The target is a PfkB domain protein from Desulfonatronovibrionaceae: MHENAFDRVLVFGEVLFDIFPDQSRVIGGAPFNAARHLQGLGLDPFFVSRVGRDAPGEEVREQMQLWGMNRQGLQVDQDRPTGMVLVRFKGDEPYYEIKEEVAFDYIEQDQEQSSFEGRTLFYHGTLAARSSISASTLYALAQKKDQEVFCDINLRDPWWSRELVRDILSWCSYLKVNLDELEEVASILEIREEGLQARARMVQKVCGLKCLVLTMGGDGAMLFPGDREHLFAAAPKVSSFEDAVGAGDSFSAIFLMGLCRGWSWESILQRAVRIAAEVCSIKGAVPEEKDFYSRFARSVMHDGP

The starting design is a 74-residue minibinder: MVEEIRELIEFLIDILEDLAVAKFAVRQIANSPEGPDKEDRKELREIIDILEDMLDDVKEAFEEVREELEKRKR

Predicted complex (target, then binder):
């Protein structure tokens, strides 16, 4: 059993299916992808979400069982379908229709969520909070004491609001943004600093974050810890690129693992960009083989904490 | 000798950071609705393409130097 700074890793948010024009479907949702990566890394996340009483919902339950994930936090909605995103095209440009009135809009509070006693590392995004019921559950979870909150803001138009973002910024300990999301957050906070690094540092300071995470796609990422100067890591070249789906979610999982294990900021950043690049070389958001995580874990052990 | 290679790696990382920041700054200007006209935006996007090519080249050099460090550590 590994020494761990937290008694529980909690993940809240959507699980859904991307539906493509050829009618193929791929399981996704940033919180679920992160939870699968955390499970592969051996962190045993408690995933709070909701699926429908339907074939896609059963597929999620089967996926979780295959990975050995704890399914106690996954709710089943008797009426609403499992979440889905329709991938459509206007000419050559894809766009995404996230369906309304789906199961993850109705994630309810329950006794197991509220009765846990111990130090929690809590991951959440924003999409599920588009609904008042799921937002109410998020707000209740965010108010618990003895926890650190990591938010991957992951803004999806038109489902977020400035008010929601302000609330999240009032309680999160760690914030992960991409370049566009940094601009949105800076605008919401009325930050006037110009220049990428100065703006990111000001967000970190104004919100009192323990660390701001700035992802830059194939260029790499920066960390802005509250206790030192920022760090940059370039992403490794991906020679057999498949797609970028889930790369950010794997980044989040390694960041959370690093917090659990007390890694230095340098180690967290280097390992996070590496796993994100490795995920870009596979099809889909998570690997099919658990050997992927064993190989990655062995590589991490050789590099030290 | 190992220390000199580490110093080179740190130098290449600094260049990669500077190029990434420059690319983002140019992209912001090119995409600003109140910024340059359509022809200027096209030229700025061509500069972004150049910066991307430079990032690729420097990243390749960085990876070659990192591999050399790993060989010497064994």

The site spans the target's strand residues Asp219, Met222 and Phe232, neighboring loops carrying Gly218, His230, Ala235 and Lys237, and a helical patch around Leu179, Leu196 and Gln197. The binder's first helix lies across Phe232, Asp219 and the helical patch, while its second faces the loops near Lys237.

All structures and binding outcomes here are computed, not measured. Each round mutates the best design so far, called the template.

## Round 1: Lys59

Lys59, on the binder's second helix, hydrogen-bonds to the backbone of the target's Gly218 and Ala235 and packs against Lys237. For Lys59 to Gln, the predicted binding verdict is unfavorable. Gln keeps the Ala235 bond and the packing but loses Gly218, perhaps because it is shorter and uncharged. The template stays.

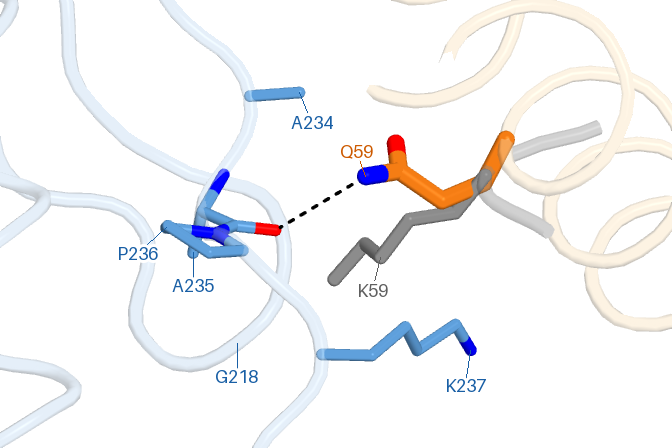
Lys59 to Gln near Gly218, Ala235 and Lys237, with the old side chain gray, the new one orange and target residues blue. Each close-up shows one of several predicted models, with close polar atoms joined by dashes; the discussion ignores those that don't recur across predictions.

## Round 2: Glu17 and Val21

On the first helix, Glu17 hydrogen-bonds to the target's Gln197 and His230 and packs against Met222 and Phe232, while Val21 touches Leu196. Glu17 to Val with Val21 to Leu yields a binder predicted to grip far less firmly than the template. No reliable binding pose emerges. Valine cannot make glutamate's hydrogen bonds, though either mutation could contribute.

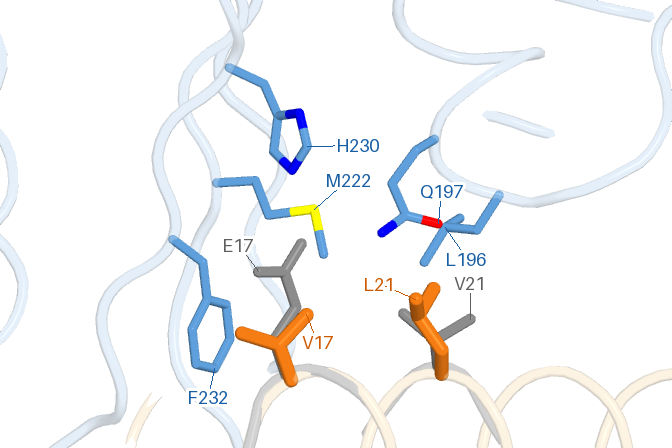
Glu17 to Val and Val21 to Leu, overlaid on the template's pose near Leu196, Gln197 and His230.

## Round 3: Glu17 and Ala20

Glu17, the partner of Gln197 and His230, becomes Met, and Ala20, which rests against the target's Asp219, becomes Gln. This mutant should bind much less avidly than the template. Its placement is again uncertain. Met offers length without a carboxylate, and Gln may crowd alanine's spot.

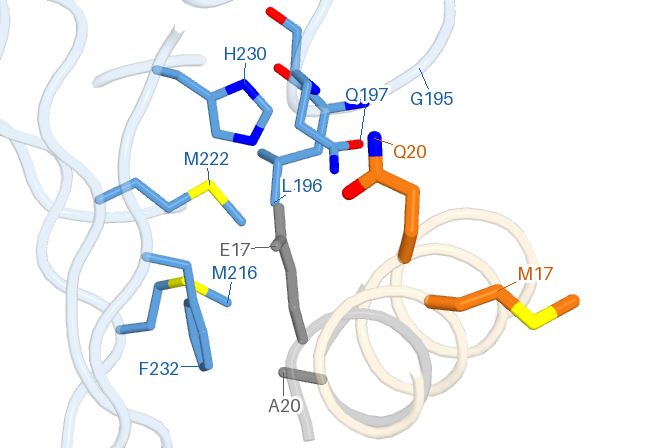
Glu17 to Met and Ala20 to Gln, overlaid on the template's pose near Gln197, Met222 and His230.

## Round 4: Glu60

Glu60, on the second helix, forms a salt bridge with the target's Lys237. Placed in the template, Glu60 to Trp shifts predicted binding unfavorably. Trp finds no lasting contact, and the binder's Phe24 loses touch with the target's Glu183. The missing charge pair is the likely cost.

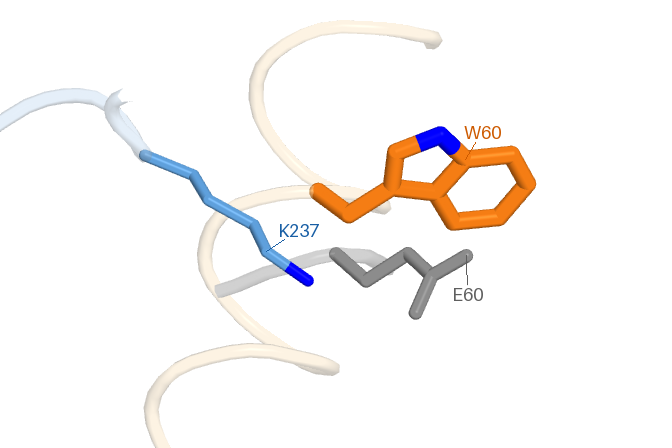
Glu60 to Trp beside the target's Lys237.

## Round 5: Ile13 and Leu55

Ile13, on the first helix, packs against the target's Phe232, and Leu55, on the second, grazes Asp219. The binder bearing Ile13 to Met and Leu55 to His is predicted to perform like the template. Met extends its reach to Ala233 and Ala234, while His only brushes Gly218 and Asp219. The extra packing brings no apparent net gain, and the template stays.

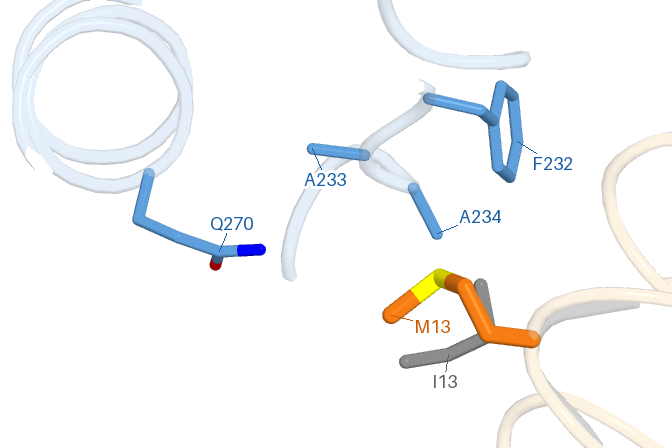
Ile13 to Met near the target's Phe232, Ala233 and Ala234.

## Round 6: Leu55 and Glu60

Leu55, at the edge of the target's Asp219, becomes Gln, and Glu60, paired with Lys237, becomes Asp. The predicted consequence is stronger binding. Gln55 hydrogen-bonds to Asp219 and Asp60 keeps the salt bridge, although the binder's Glu63 stops packing against Lys237. An amide plausibly suits a neighboring carboxylate better than leucine does, but the two mutations' effects cannot be separated. Both enter the template.

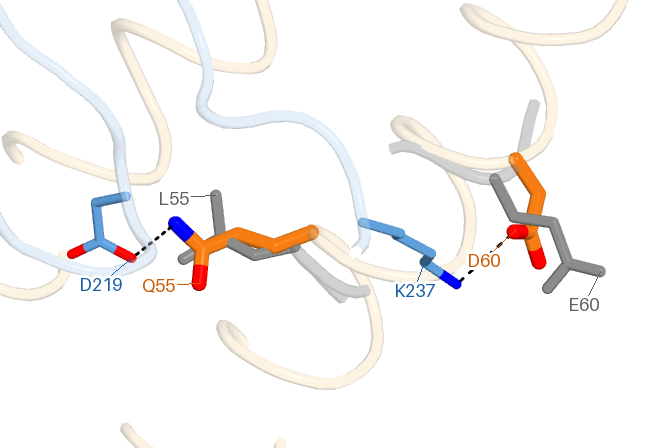
Leu55 to Gln and Glu60 to Asp with the target's Asp219 and Lys237.

## Round 7: Asp56

The binder's Asp56 packs against the target's Lys237 and shares a backbone hydrogen bond with it. Looking at Asp56 to Glu, the computed verdict is neutral. Glu only skims Lys237, which suggests the original contact adds little. Asp56 remains.

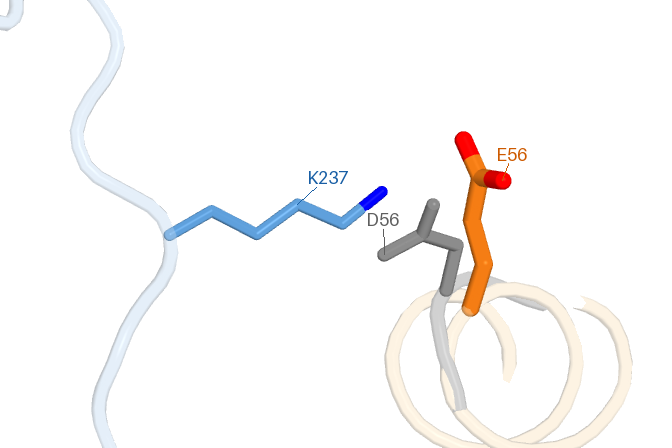
Asp56 to Glu beside the target's Lys237.

## Round 8: Leu16 and Ala20

On the first helix, Leu16 packs against the target's Phe232 and Ala234, and Ala20 against Asp219. Leu16 to Phe with Ala20 to Val is expected to grip less firmly than the template. Both keep their partners and Val adds Met216, but elsewhere Phe24 loses the target's Leu196 and Lys59 loses Gly218. The added bulk may nudge the binder out of position.

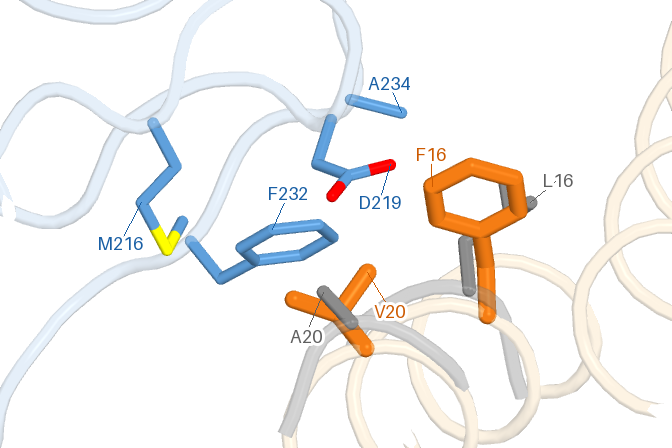
Leu16 to Phe and Ala20 to Val near Met216, Asp219, Phe232 and Ala234.

## Round 9: Gln55 and Glu63

Gln55, hydrogen-bonded to the target's Asp219, returns to Leu, and Glu63, now without a steady partner, becomes Pro. This mutant should bind far less avidly than the template. It has no dependable pose. Earlier designs dock with Leu55, so suspicion falls on proline, which lacks the backbone NH a helix needs.

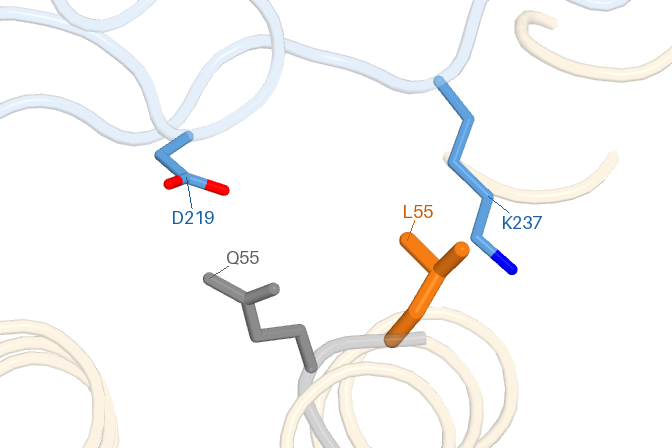
Gln55 to Leu, overlaid on the template's pose near Asp219 and Lys237.

## Round 10: Lys23 and Lys59

The binder's Lys23 forms a salt bridge with the target's Asp219, and Lys59 bonds to the backbone of Gly218 and Ala235. Together, Lys23 to Arg and Lys59 to Leu shift predicted binding sharply for the worse. Arg preserves the salt bridge, while Leu retains only the packing against Lys237. The lost backbone bonds are the likelier cause, since leucine's side chain cannot donate any.

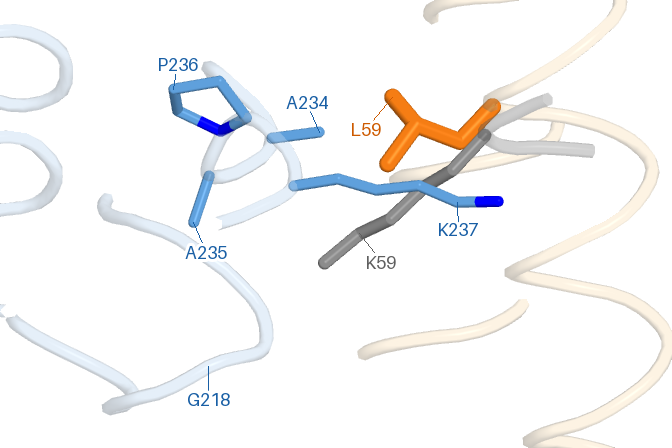
Lys59 to Leu near the target's Gly218, Ala235 and Lys237.

## Round 11: Glu17

Glu17 links the target's Gln197 and His230 while lying against Met222 and Phe232. The binder bearing Glu17 to Asn is predicted to underperform the template badly. No trustworthy pose is found, and this time a lone mutation is responsible. Polarity is apparently not enough: Asn lacks both glutamate's reach and its charge.

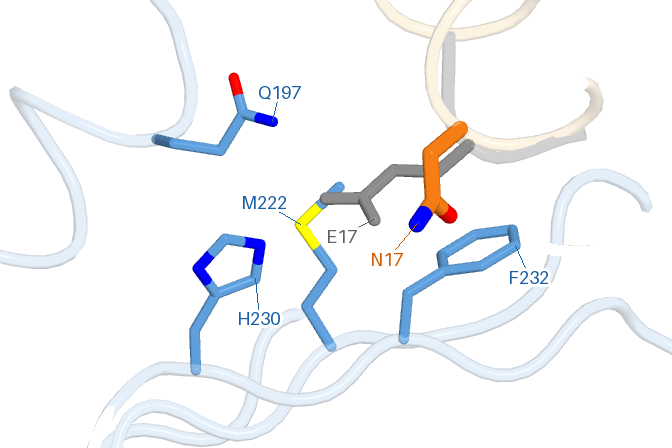
Glu17 to Asn, overlaid on the template's pose near Gln197, Met222, His230 and Phe232.

## Round 12: Arg27 and Glu63

Neither Arg27 on the first helix nor Glu63 on the second holds a steady target contact. The computed consequence of Arg27 to Leu with Glu63 to Tyr is weaker binding. Leu stays clear of the target, Tyr packs against its Pro236, and the binder's Ala20 gains Phe232. These contacts do not explain the decline.

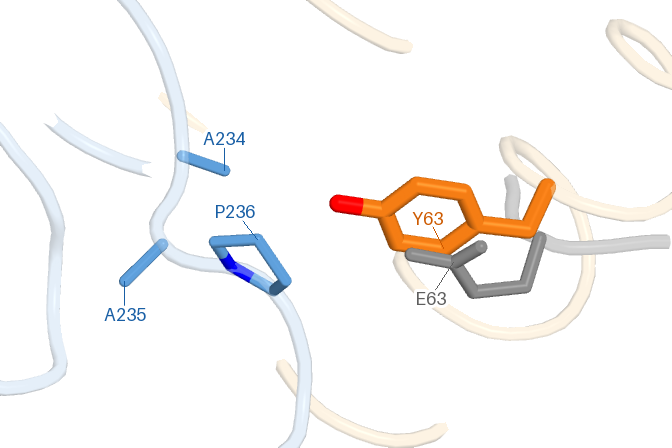
Glu63 to Tyr near the target's Ala234, Ala235 and Pro236.

## Round 13: Asp56

Asp56 sits against the target's Lys237, sharing a backbone hydrogen bond. For Asp56 to Leu, the predicted verdict is neutral. Leu makes no persistent contact, so, as with Glu, this position seems to carry little of the interface. The template is unchanged.

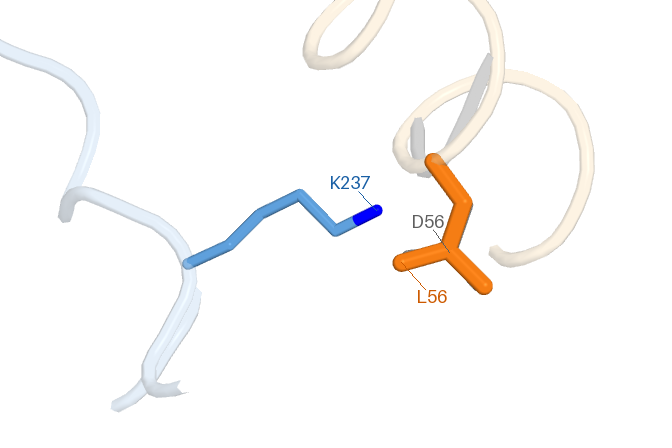
Asp56 to Leu beside the target's Lys237.

## Round 14: Glu17 and Glu63

Glu17, bonded to the target's Gln197 and His230, becomes Gln, and the unpartnered Glu63 becomes Asp. The resulting binder is modelled to grip less firmly than the template. Gln keeps the His230 bond and the packing against Met222 and Phe232 but loses Gln197, while Asp63 just brushes Lys237. Glutamate's shape may be enough to hold the pose, with the carboxylate needed for both bonds, though Asp63 could share the cost.

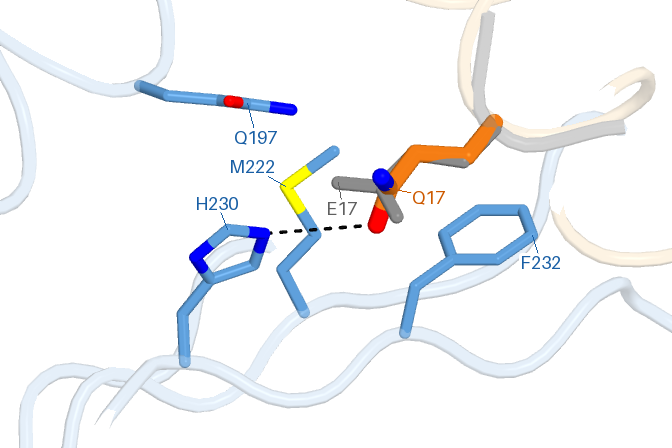
Glu17 to Gln among the target's Gln197, Met222, His230 and Phe232.

## Round 15: Leu16 and Val21

Leu16 packs against the target's Phe232 and Ala234, while Val21 lightly touches Leu196, Gln197 and Met222. The Leu16 to Gln, Val21 to Arg mutant should bind much less avidly than the template. It cannot be placed with confidence. Gln brings polarity to a greasy contact and Arg may be too large, and either could be responsible.

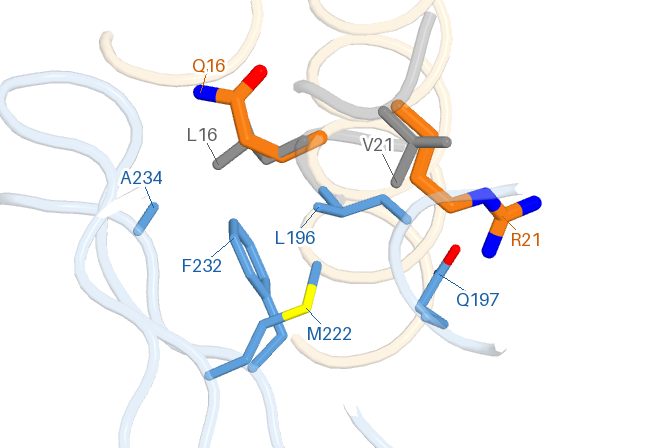
Leu16 to Gln and Val21 to Arg, overlaid on the template's pose near Leu196, Gln197 and Phe232.

## Round 16: Ile13

Ile13 packs against the target's Phe232. Introduced into the template, Ile13 to Asn shifts predicted binding favorably. Asn hydrogen-bonds to the backbone of Phe232. An available backbone group on this strand seems to reward a polar partner more than the packing that Ile or Met offers. Asn13 joins the template.

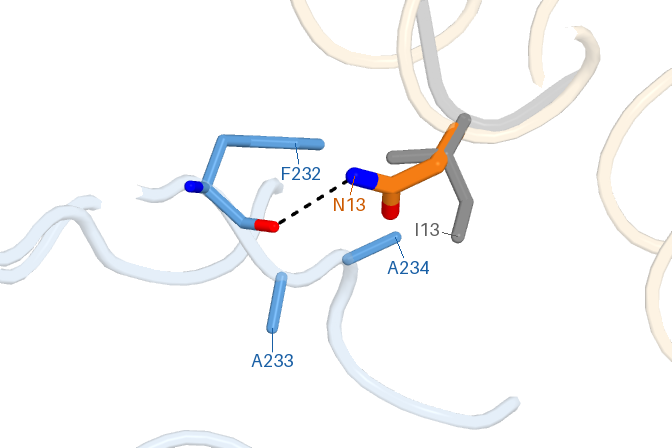
Ile13 to Asn near the target's Phe232, Ala233 and Ala234.

## Round 17: Asp56 and Lys59

Asp56 shares a backbone hydrogen bond with the target's Lys237, and Lys59 bonds to the backbone of Gly218 and Ala235. The binder bearing Asp56 to Ser and Lys59 to Gln is expected to perform like the template. Ser keeps the backbone bond and adds another hydrogen bond to Lys237, while Gln only packs against that residue. Since Gln59 alone hurts predicted binding in round 1, Ser may be compensating, though the template has also changed since then. Neither mutation is kept.

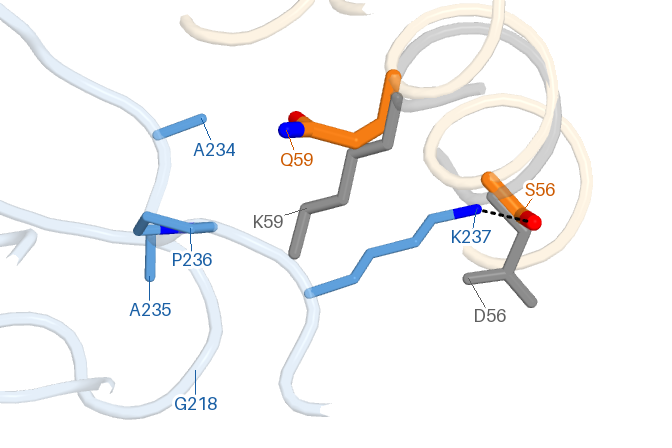
Asp56 to Ser and Lys59 to Gln near the target's Gly218, Ala235 and Lys237.

## What the target wants

The best design carries Ile13 to Asn, Leu55 to Gln and Glu60 to Asp: MVEEIRELIEFLNDILEDLAVAKFAVRQIANSPEGPDKEDRKELREIIDILEDMQDDVKDAFEEVREELEKRKR

Its interface is modelled with confidence, and it is predicted to bind far better than the starting design.

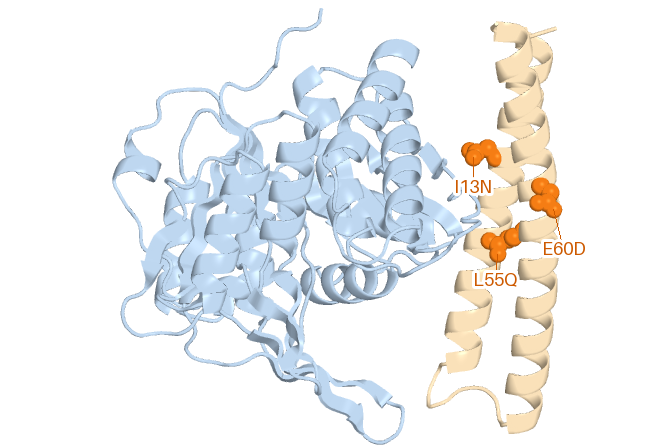
The final complex, with the target pale blue, the binder pale orange and the mutated side chains as orange spheres.

On the binder's first helix, the predictions favor Glu17 above all, bonding to the target's Gln197 and His230. Around it they favor Asn13 for the backbone of Phe232, a moderately sized hydrophobic Leu16, and compact residues at 20 and 21, though these last three positions change only alongside others. Lys23 pairs with the target's Asp219 and Phe24 covers Leu179 and Leu196, but neither is tested alone.

On the second helix, they favor Gln55 as a hydrogen-bond donor to Asp219, Lys59 for the backbone of Gly218 and Ala235, and an acid at 60 facing Lys237. Position 56 is tolerant. The predictions argue against replacing Glu17, crowding the first helix's contact face, putting proline in a helix, or trading the polar contacts at 59 and 60 for hydrophobic side chains.